Biochemist: The starting design is a 73-residue minibinder with this sequence: SKDEEALEEFLQKLRELVEEFKEKIREAKEKLFESGGNSDEAWEQYQKDIEELQKEFFRKYHELLQEILEKLS

Its target is an IclR family transcriptional regulator, possibly just one domain: MANSSSGESVIHRVVRILAAFSDDTPALHLRELARQIDLPVSTVHRLAAELEIEGLLVRDASGRLRHGHRLWEMASRGSRAAGLREEALPIMEDLLAHTGHHVSLGVLEGTDVLYIERLASEESVVNITRIAGRLPVHGCSAGLVFMAFAPEVDQERFLSRRLEKLTDATVTDPDQLRGLLATIRKNGYCSMAGIIVTESSGISVPIFAGRESPVATLSAIVPRGQENLPGLVPQMQMTARALERRLGHDPAVPGMKRRSQPASR

Backbone model:
């Protein structure tokens, strides 16, 4: 379809729309945009809607169009860790105070879990802050939670990799891992004894924050044999839901599905 | 065609821009986690670094948009 002024291509019109936004002009209402680039409102409306679907444009609270962050998100996967850490800290402090256990917040980075916050008590079995700021996904309960709720293509990529046996407790067999991931999906948490040190268990729950895959994990390190999963897991899941509400209160986030609670909850 | 060549060049430069900033962000993360990542000061600096990188990313993205707009003219 030719436009009313030049007969220019759809690609050219898309570029004109995207180029209208800059530091000097960061946001425009649809009619202002159409006037600025001299295109019919109906044309700009259709093209802007397609660009919103692709994440190249977004609407702010006043309804104005702005550059979307899809390209920046592609470059900056995990860059929001500081904001997530800041939102999580008070809730994690409450969990530590109520349970007395090490608590940590992890994010997925490639094939590793990065622990972006770790809180400990003096009575903790293991001081996680001295062991690792980073662990491979198959070597910690948080990593297995990320994989259990990952898209199927990412799960199969993980299961097809050669995985190093990091301790005697490391699960590397693909069939055993597949069963473990299925159990984690059913129960909504992962509990792994001895995977980091022999005297402790790591318990992890996912944080979805408006996404189908977890954006983070909340973990506790407890004495082995004293896990008290029926008491601890519901508290961790409540904490994770509270964090999800603080992070996921954005109704414009596409594709969000609230996951059903596992039957054991 | 000229438009197809311009689009291909734009897409290549855009991919290069994304990869450039992936590396810059990776370097910022490396600095944060070299020290264990536990000080509030280190996290505040990381936040500032990421915010500055985001501003730079969009400035360069706008420049690429202006380049292709000129070529399509």
């Amino acid at each position: 379809m030719a436009n009313s002024s030049s007969g220019e291509s759809v690609i050219h019109r898309v570029v004109r729309i995207l180029a209208a936004f800059s530091d000097d002009t960061p946001a425009l209402h649809l009619r202002e945009l159409a006037r600025q680039i001299d295109l019919p409102v109906s044309t700009v409306h259709r093209l802007a809607a397609e660009l919103e679907i692709e994440g190249l444009l977004v609407r702010d609270a006043s309804g104005r169009l702005r550059h979307g962050h899809r390209l920046w998100e592609m470059a900056s996967r995990g860059s929001r860790a500081a904001g997530l850490r800041e939102e999580a800290l008070p809730i994690m402090e409450d969990l530590l105070a109520h349970t007395g256990h090490h608590v940590s917040l992890g994010v997925l980075e490639g094939t590793d879990v990065l622990y972006i916050e770790r809180l400990a008590s003096e009575e903790s079995v293991v001081n996680i802050t001295r062991i690792a700021g980073r662990l491979p996904v198959h070597g910690c309960s948080a990593g297995l939670v990320f994989m259990a709720f990952a898209p199927e293509v990412d799960q199969e990529r993980f299961l097809s990799r050669r995985l190093e046996k990091l301790t005697d407790a490391t699960v590397t067999d693909p069939d055993q891992l597949r069963g473990l991931l299925a159990t984690i999906r059913k129960n909504g948490y992962c509990s792994m004894a001895g995977i980091i040190v022999t005297e402790s268990s790591g318990i992890s729950v996912p944080i979805f924050a408006g996404r189908e895959s977890p954006v983070a994990t909340l973990s506790a390190i407890v004495p082995r044999g004293q896990e008290n999963l029926p008491g601890l897991v519901p508290q961790m899941q409540m904490t994770a839901r509270a964090l999800e509400r603080r992070l996921g209160h954005d109704p414009a986030v596409p594709g969000m599905k609230r996951r059903s609670q596992p039957a054991s909850r | 065609s000229k438009d197809e060549e311009a689009l291909e060049e734009f897409l290549q430069k855009l991919r290069e821009l994304v990869e450039e900033f992936k590396e810059k962000i990776r370097e910022a993360k490396e600095k944060l986690f070299e020290s264990g990542g536990n000080s509030d000061e280190a996290w505040e600096q990381y936040q500032k670094d990421i915010e500055e990188l985001q501003k730079e990313f969009f400035r360069k993205y706008h420049e690429l948009l202006q380049e292709i707009l000129e070529k399509l003219s």

How does the binder sit?

Structural biologist: Its two helices cover a largely hydrophobic surface. The first meets target L71, W72, M74 and A75, while the second runs from W72 past H67 to A19, V15 and H12. Every structure and outcome here is computed, and none is measured.

Biochemist: Take V18I with K22Q. Binder V18 rests against target M74 and A75, and K22 against A75.

Structural biologist: The pair is predicted to improve binding and becomes the working design. I18 keeps valine's partners with a larger side chain, while Q22 hydrogen-bonds to the target's M74 backbone and touches A75 and G78. Either could help. The pose shifts too: binder K29 trades its salt bridge with target E109 for one with D250, and binder Y46 reaches D250 and P251.

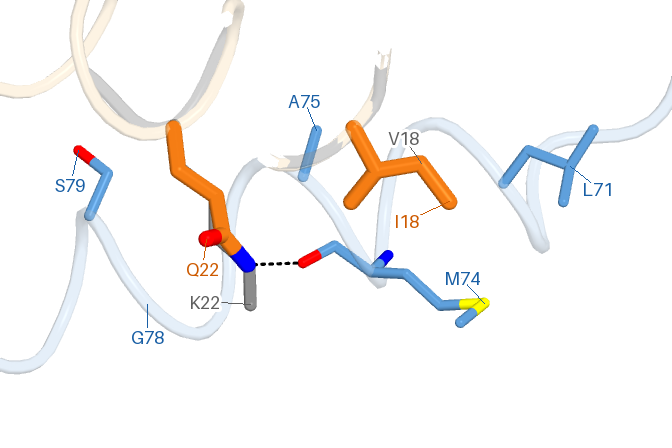
V18I and K22Q near target M74, A75 and G78, with old side chains gray, new ones orange and target residues blue. Each close-up shows one of several predicted models, with close polar atoms joined by dashes; a bond that most other predictions lack is treated as absent in the text.

Biochemist: What about R26T and L53T? R26 makes a backbone hydrogen bond with target S79 and touches A82; L53 grazes target W72.

Structural biologist: Computed binding goes down. T26 still bonds to S79 and T53 meets W72, but the binder moves, losing target A82, D250 and P251. The shorter side chains may support the pose less well.

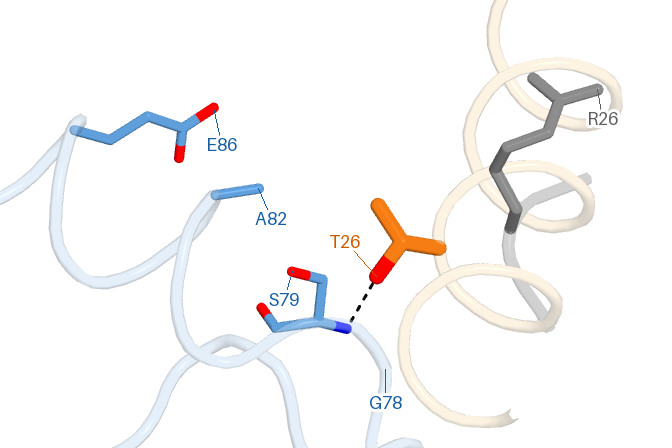
R26T beside target S79, A82 and E86.

Biochemist: Suppose that arginine changes by R26E, alongside Q54K, where glutamine lies against target W72.

Structural biologist: Predicted affinity is about the same, so neither is kept. K54 stays on W72 and hydrogen-bonds to target H69, while E26 sits near the like-charged target E109. A gain and a penalty may cancel. The D250 and P251 contacts vanish here too, so they seem dispensable.

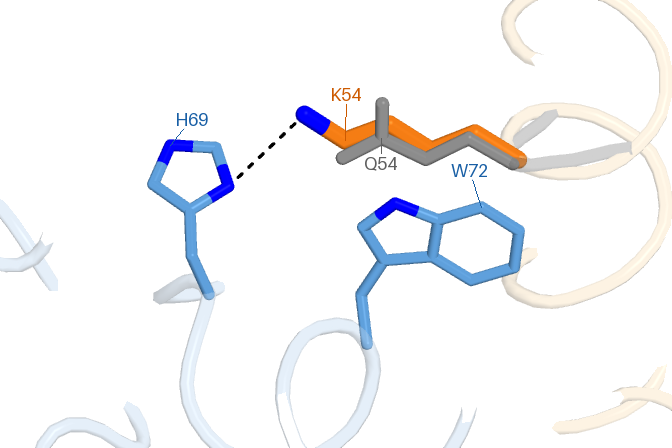
Q54K with target H69 and W72.

Biochemist: And D3F with R59I? D3 only brushes target S9, and R59 target D23.

Structural biologist: Computed binding drops sharply, and the binder cannot be placed reliably. Such faint contacts don't explain it, though replacing charged surface residues with greasy ones may be unfavorable.

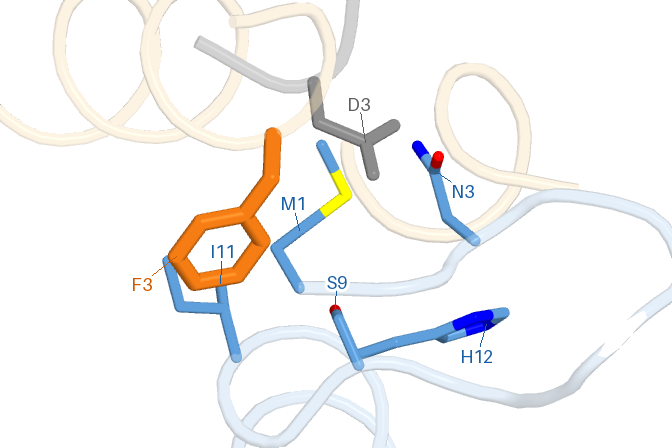
D3F near target S9, I11 and H12.

Biochemist: How about I25W and F57R? I25 contacts target W72, S76 and S79; F57 contacts L71 and W72.

Structural biologist: This mutant comes out far behind in the prediction, its position uncertain. Tryptophan may crowd the site, or arginine may bury a charge against hydrophobic side chains.

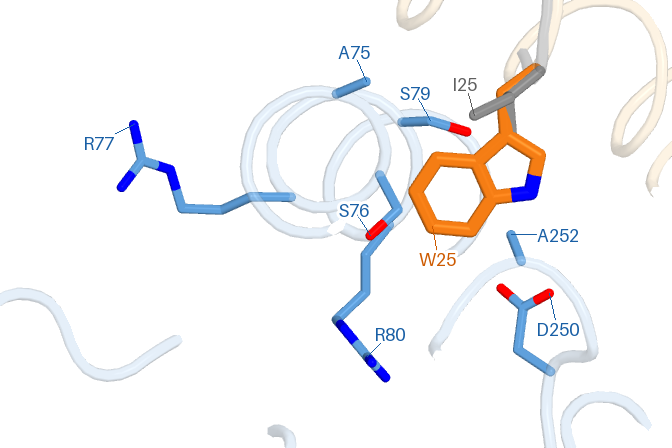
I25W among target A75, S76 and S79.

Biochemist: Consider L32V and L69E. L32 has no stable partner, and L69 lies on target V15 and R16.

Structural biologist: They are predicted to impair binding severely. V32 remains free of the target, and in a shifted pose E69 touches only A19. No salt bridge with R16 appears; leucine probably serves by covering nonpolar surface, which a carboxylate does poorly.

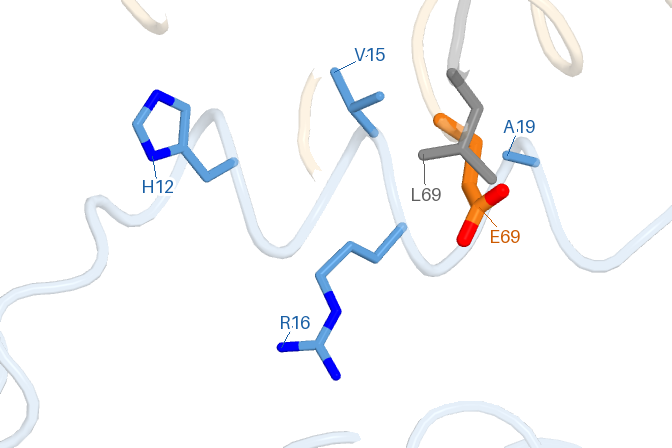
L69E near target V15, R16 and A19.

Biochemist: What do N38S, I50L, Q54F and S73T do? I50 touches target P251 and A252, Q54 touches W72, S73 skims H12, and N38 has no steady contact.

Structural biologist: Predicted affinity is lower. F54 meets target H69 and W72, but L50 leaves P251 and A252 and scarcely reaches W72. S38 and T73 change little. Any aromatic gain may be outweighed by the lost packing.

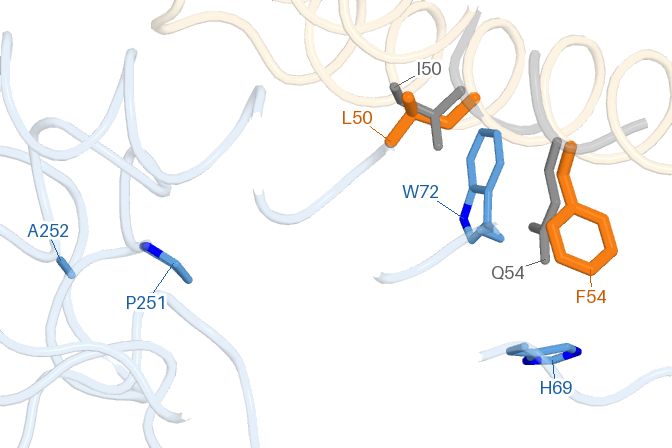
Q54F and I50L with target H69, W72, P251 and A252.

Biochemist: Then L14G and Q22N? L14 sits on target L71, and Q22 has its hydrogen bond to the M74 backbone.

Structural biologist: Computed binding falls steeply, with no dependable placement. Glycine removes a hydrophobic side chain and tends to destabilize helices, while asparagine may be too short for glutamine's bond.

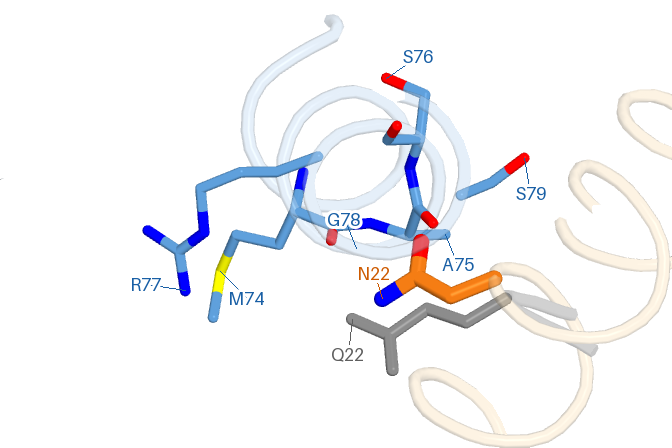
Q22N near target M74, A75 and G78.

Biochemist: And F33T with H62L? F33 touches target P90 and R246. H62 hydrogen-bonds to the backbone of target F21 and rests on S22.

Structural biologist: The mutant comes out behind in the prediction. T33 has no lasting contact, and L62 touches target S22 and H67. Leucine's side chain cannot make histidine's hydrogen bond, a plausible cost.

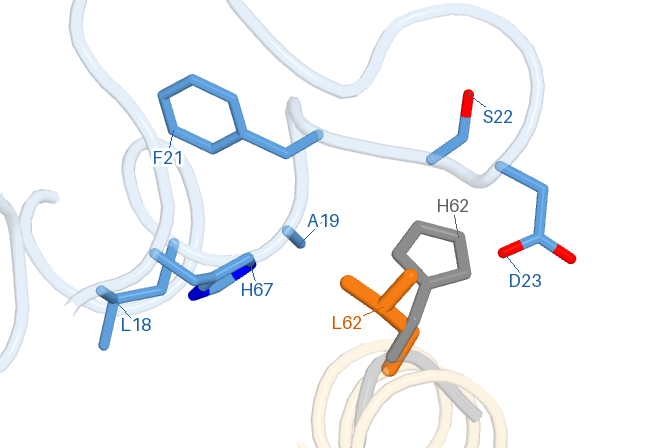
H62L beside target F21, S22 and H67.

Biochemist: Take I18V, Q22E, K29L and Q54A. The old residues meet target M74 and A75 from positions 18 and 22, D250 from 29, and W72 from 54.

Structural biologist: Predicted affinity is much lower. V18 and A54 keep their partners, but L29 moves to target L114 as the pose shifts, and E22 loses the M74 bond. Glutamate lacks glutamine's hydrogen-bond donor, which may explain part of the drop.

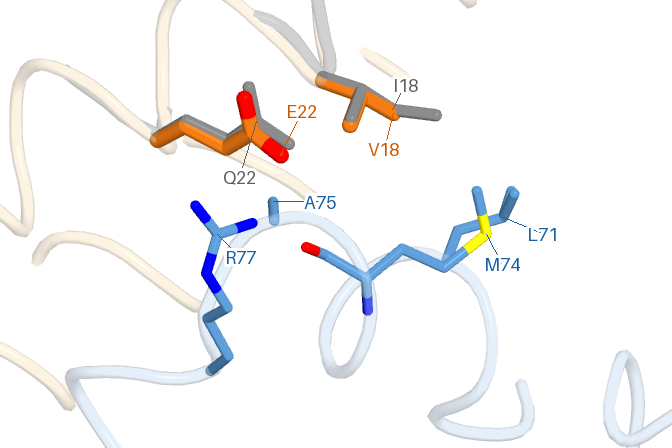
Q22E and I18V near target L71, M74 and A75.

Biochemist: What of K29Y, F58Y, L65I and L72E? K29 pairs with target D250, F58 contacts H67 and W72, L65 contacts L18 and A19, and L72 contacts H12 and V15.

Structural biologist: Computed binding goes far down, and the binder sits differently. Y29 meets target G78 and L114, Y58 loses H67, I65 moves to V15, and E72 keeps H12 and hydrogen-bonds to S9. Disturbing the second helix's hydrophobic face probably contributes.

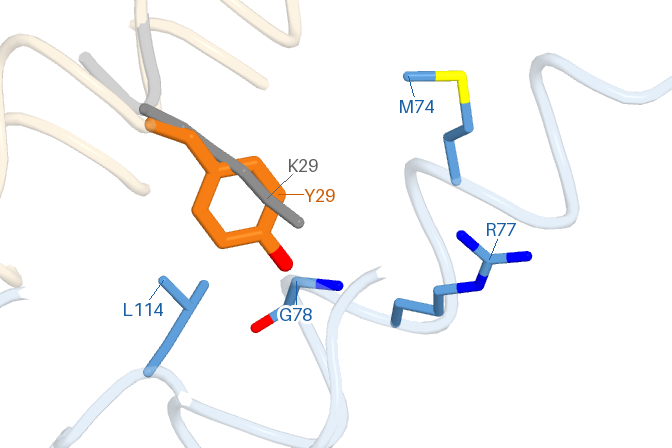
K29Y near target G78 and L114.

Biochemist: How about D40N, F57Q, H62Y and S73I? F57 covers target L71 and W72, H62 bonds to target F21, S73 grazes H12, and D40 has no regular partner.

Structural biologist: The set is predicted to impair binding greatly, leaving the pose unresolved. A polar residue again replaces F57, and histidine's bond is at risk, but their effects cannot be separated.

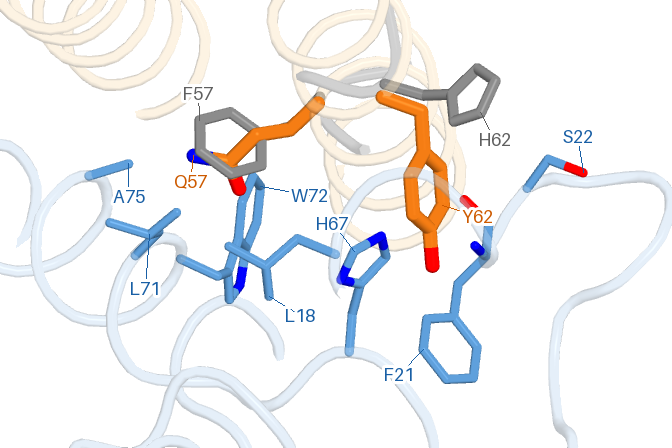
H62Y and F57Q with target F21, S22, L71 and W72.

Biochemist: And F57L, L65Q, Q66E and L72M? F57, L65 and L72 cover target W72, L18 and V15 respectively, while Q66 just reaches A19.

Structural biologist: This one comes out far behind in the prediction, without a trustworthy pose. Leucine may cover W72 less well than phenylalanine, and Q65 would bring a polar group to a nonpolar patch.

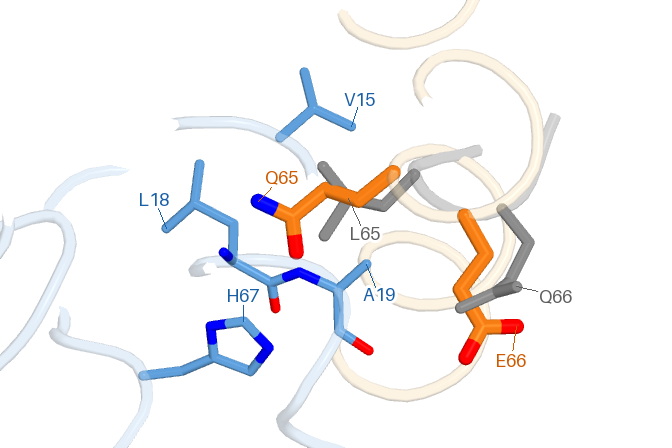
L65Q and Q66E near target V15, L18 and A19.

Biochemist: Consider F21Y, E30R, D40Y and Q47L. Binder F21 brushes target W72 and A75, E30 is near the like-charged target E86, Q47 touches P251, and D40 makes no steady contact.

Structural biologist: Predicted affinity is far lower. Y21 lies against W72, the other new residues find no stable partner, and the shifted binder loses target D250 and P251. These contacts don't account for so large a drop.

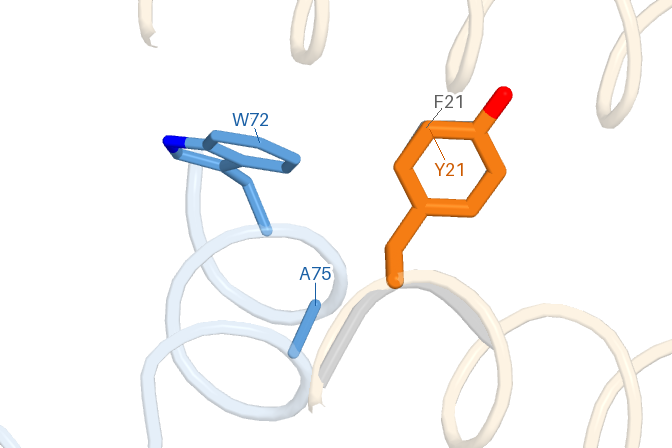
F21Y beside target W72 and A75.

Biochemist: What about G37Q, in a loop without steady target contact, and L69M, where leucine covers target V15 and R16?

Structural biologist: Computed binding goes down. M69 keeps both partners and adds A19, Q37 finds none, and the pose moves, returning binder K29 to target E109. Methionine's flexibility may carry a cost, or the loop may need glycine's backbone freedom.

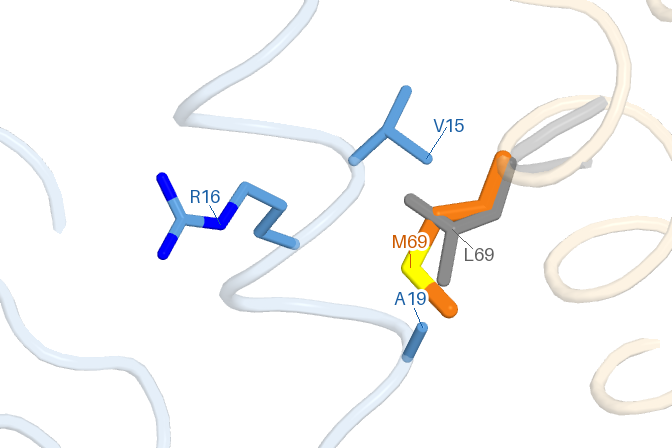
L69M with target V15, R16 and A19.

Biochemist: Take K29M and H62Y, at the salt bridge to target D250 and the hydrogen bond to target F21.

Structural biologist: The pair is predicted to impair binding strongly. In a shifted pose, M29 meets target Y115, G133 and L135, and Y62 touches F21, S22, D23 and H67. Both polar links are gone, and the added packing apparently cannot replace them.

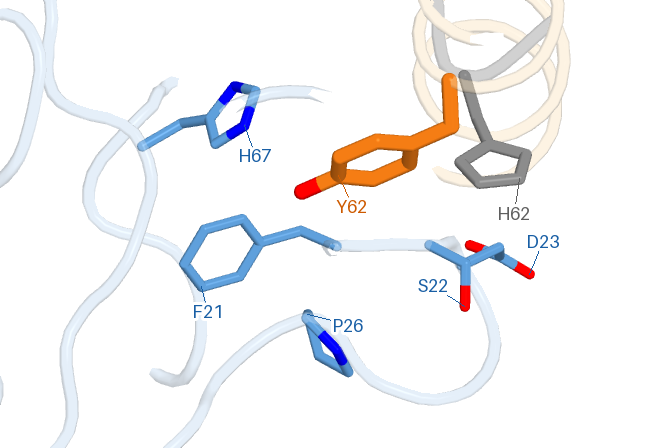
H62Y among target F21, S22, D23 and H67.

Biochemist: And F21L with K29N? Binder F21 lightly touches target W72 and A75, and K29 pairs with D250.

Structural biologist: Predicted affinity is lower. L21 meets W72, and N29 hydrogen-bonds to the backbone of target S79 and A81. But the binder shifts, pulling I18 and Q22 off target M74, which may be the cost.

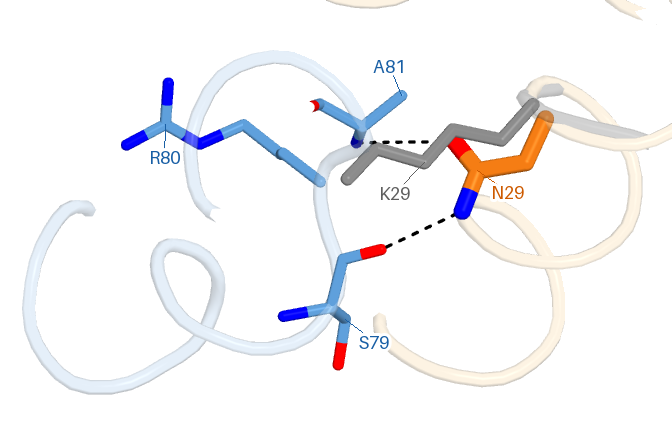
K29N near target S79, R80 and A81.

Biochemist: How about E16N, F33H, W43Q and Q54K? E16 has no stable partner, F33 touches target P90 and R246, W43 touches R246, P251 and R258, and Q54 touches W72.

Structural biologist: The mutant comes out ahead in the prediction and becomes the working design. K54 lies against W72, where lysine's long chain suits an aromatic ring, while N16, H33 and Q43 have no steady contact. The contacts don't explain the gain, and no substitution can be credited alone. Those peripheral aromatics do seem unnecessary.

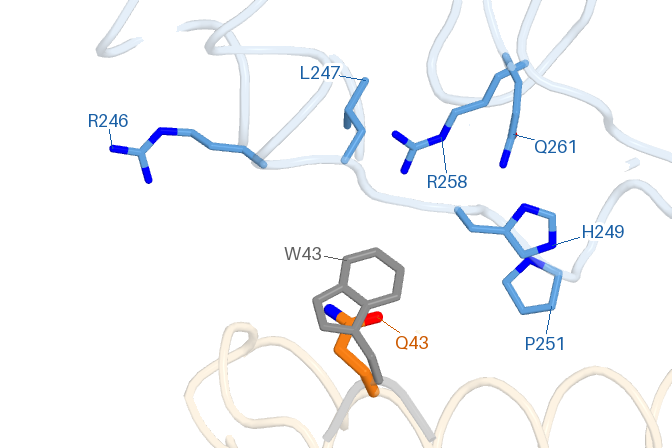
W43Q near target R246, P251 and R258.

Biochemist: Which design is best overall?

Structural biologist: That one, carrying E16N, V18I, K22Q, F33H, W43Q and Q54K. It comes out far ahead of the start in the prediction, with a confidently modelled interface: SKDEEALEEFLQKLRNLIEEFQEKIREAKEKLHESGGNSDEAQEQYQKDIEELKKEFFRKYHELLQEILEKLS

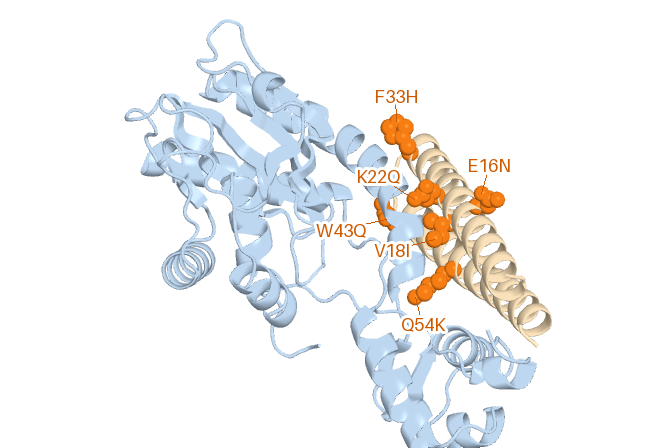
The final complex, with the target pale blue, the binder pale orange and side chains that differ from the start as orange spheres.

Biochemist: So what does this target want from a binder?

Structural biologist: The predictions favor a continuous hydrophobic face. Binder L14, I18, F21 and I25, with aromatic F57, F58 and Y61, cover target H67, L71, W72, M74 and A75. Aliphatic L65, I68, L69 and L72 cover the target helix from H12 to A19. Beside these, they favor side chains that hydrogen-bond to target backbone: Q22 to M74 and H62 to F21. Lysine is accommodated at binder position 54, and polar residues at 33 and 43.

Because substitutions always come in groups, individual preferences remain inferences. Still, the predictions argue against charged or polar replacements at binder positions 57, 65, 69 and 72, glycine at 14, and giving up the hydrogen bonds at 22 and 62 for extra packing or charge.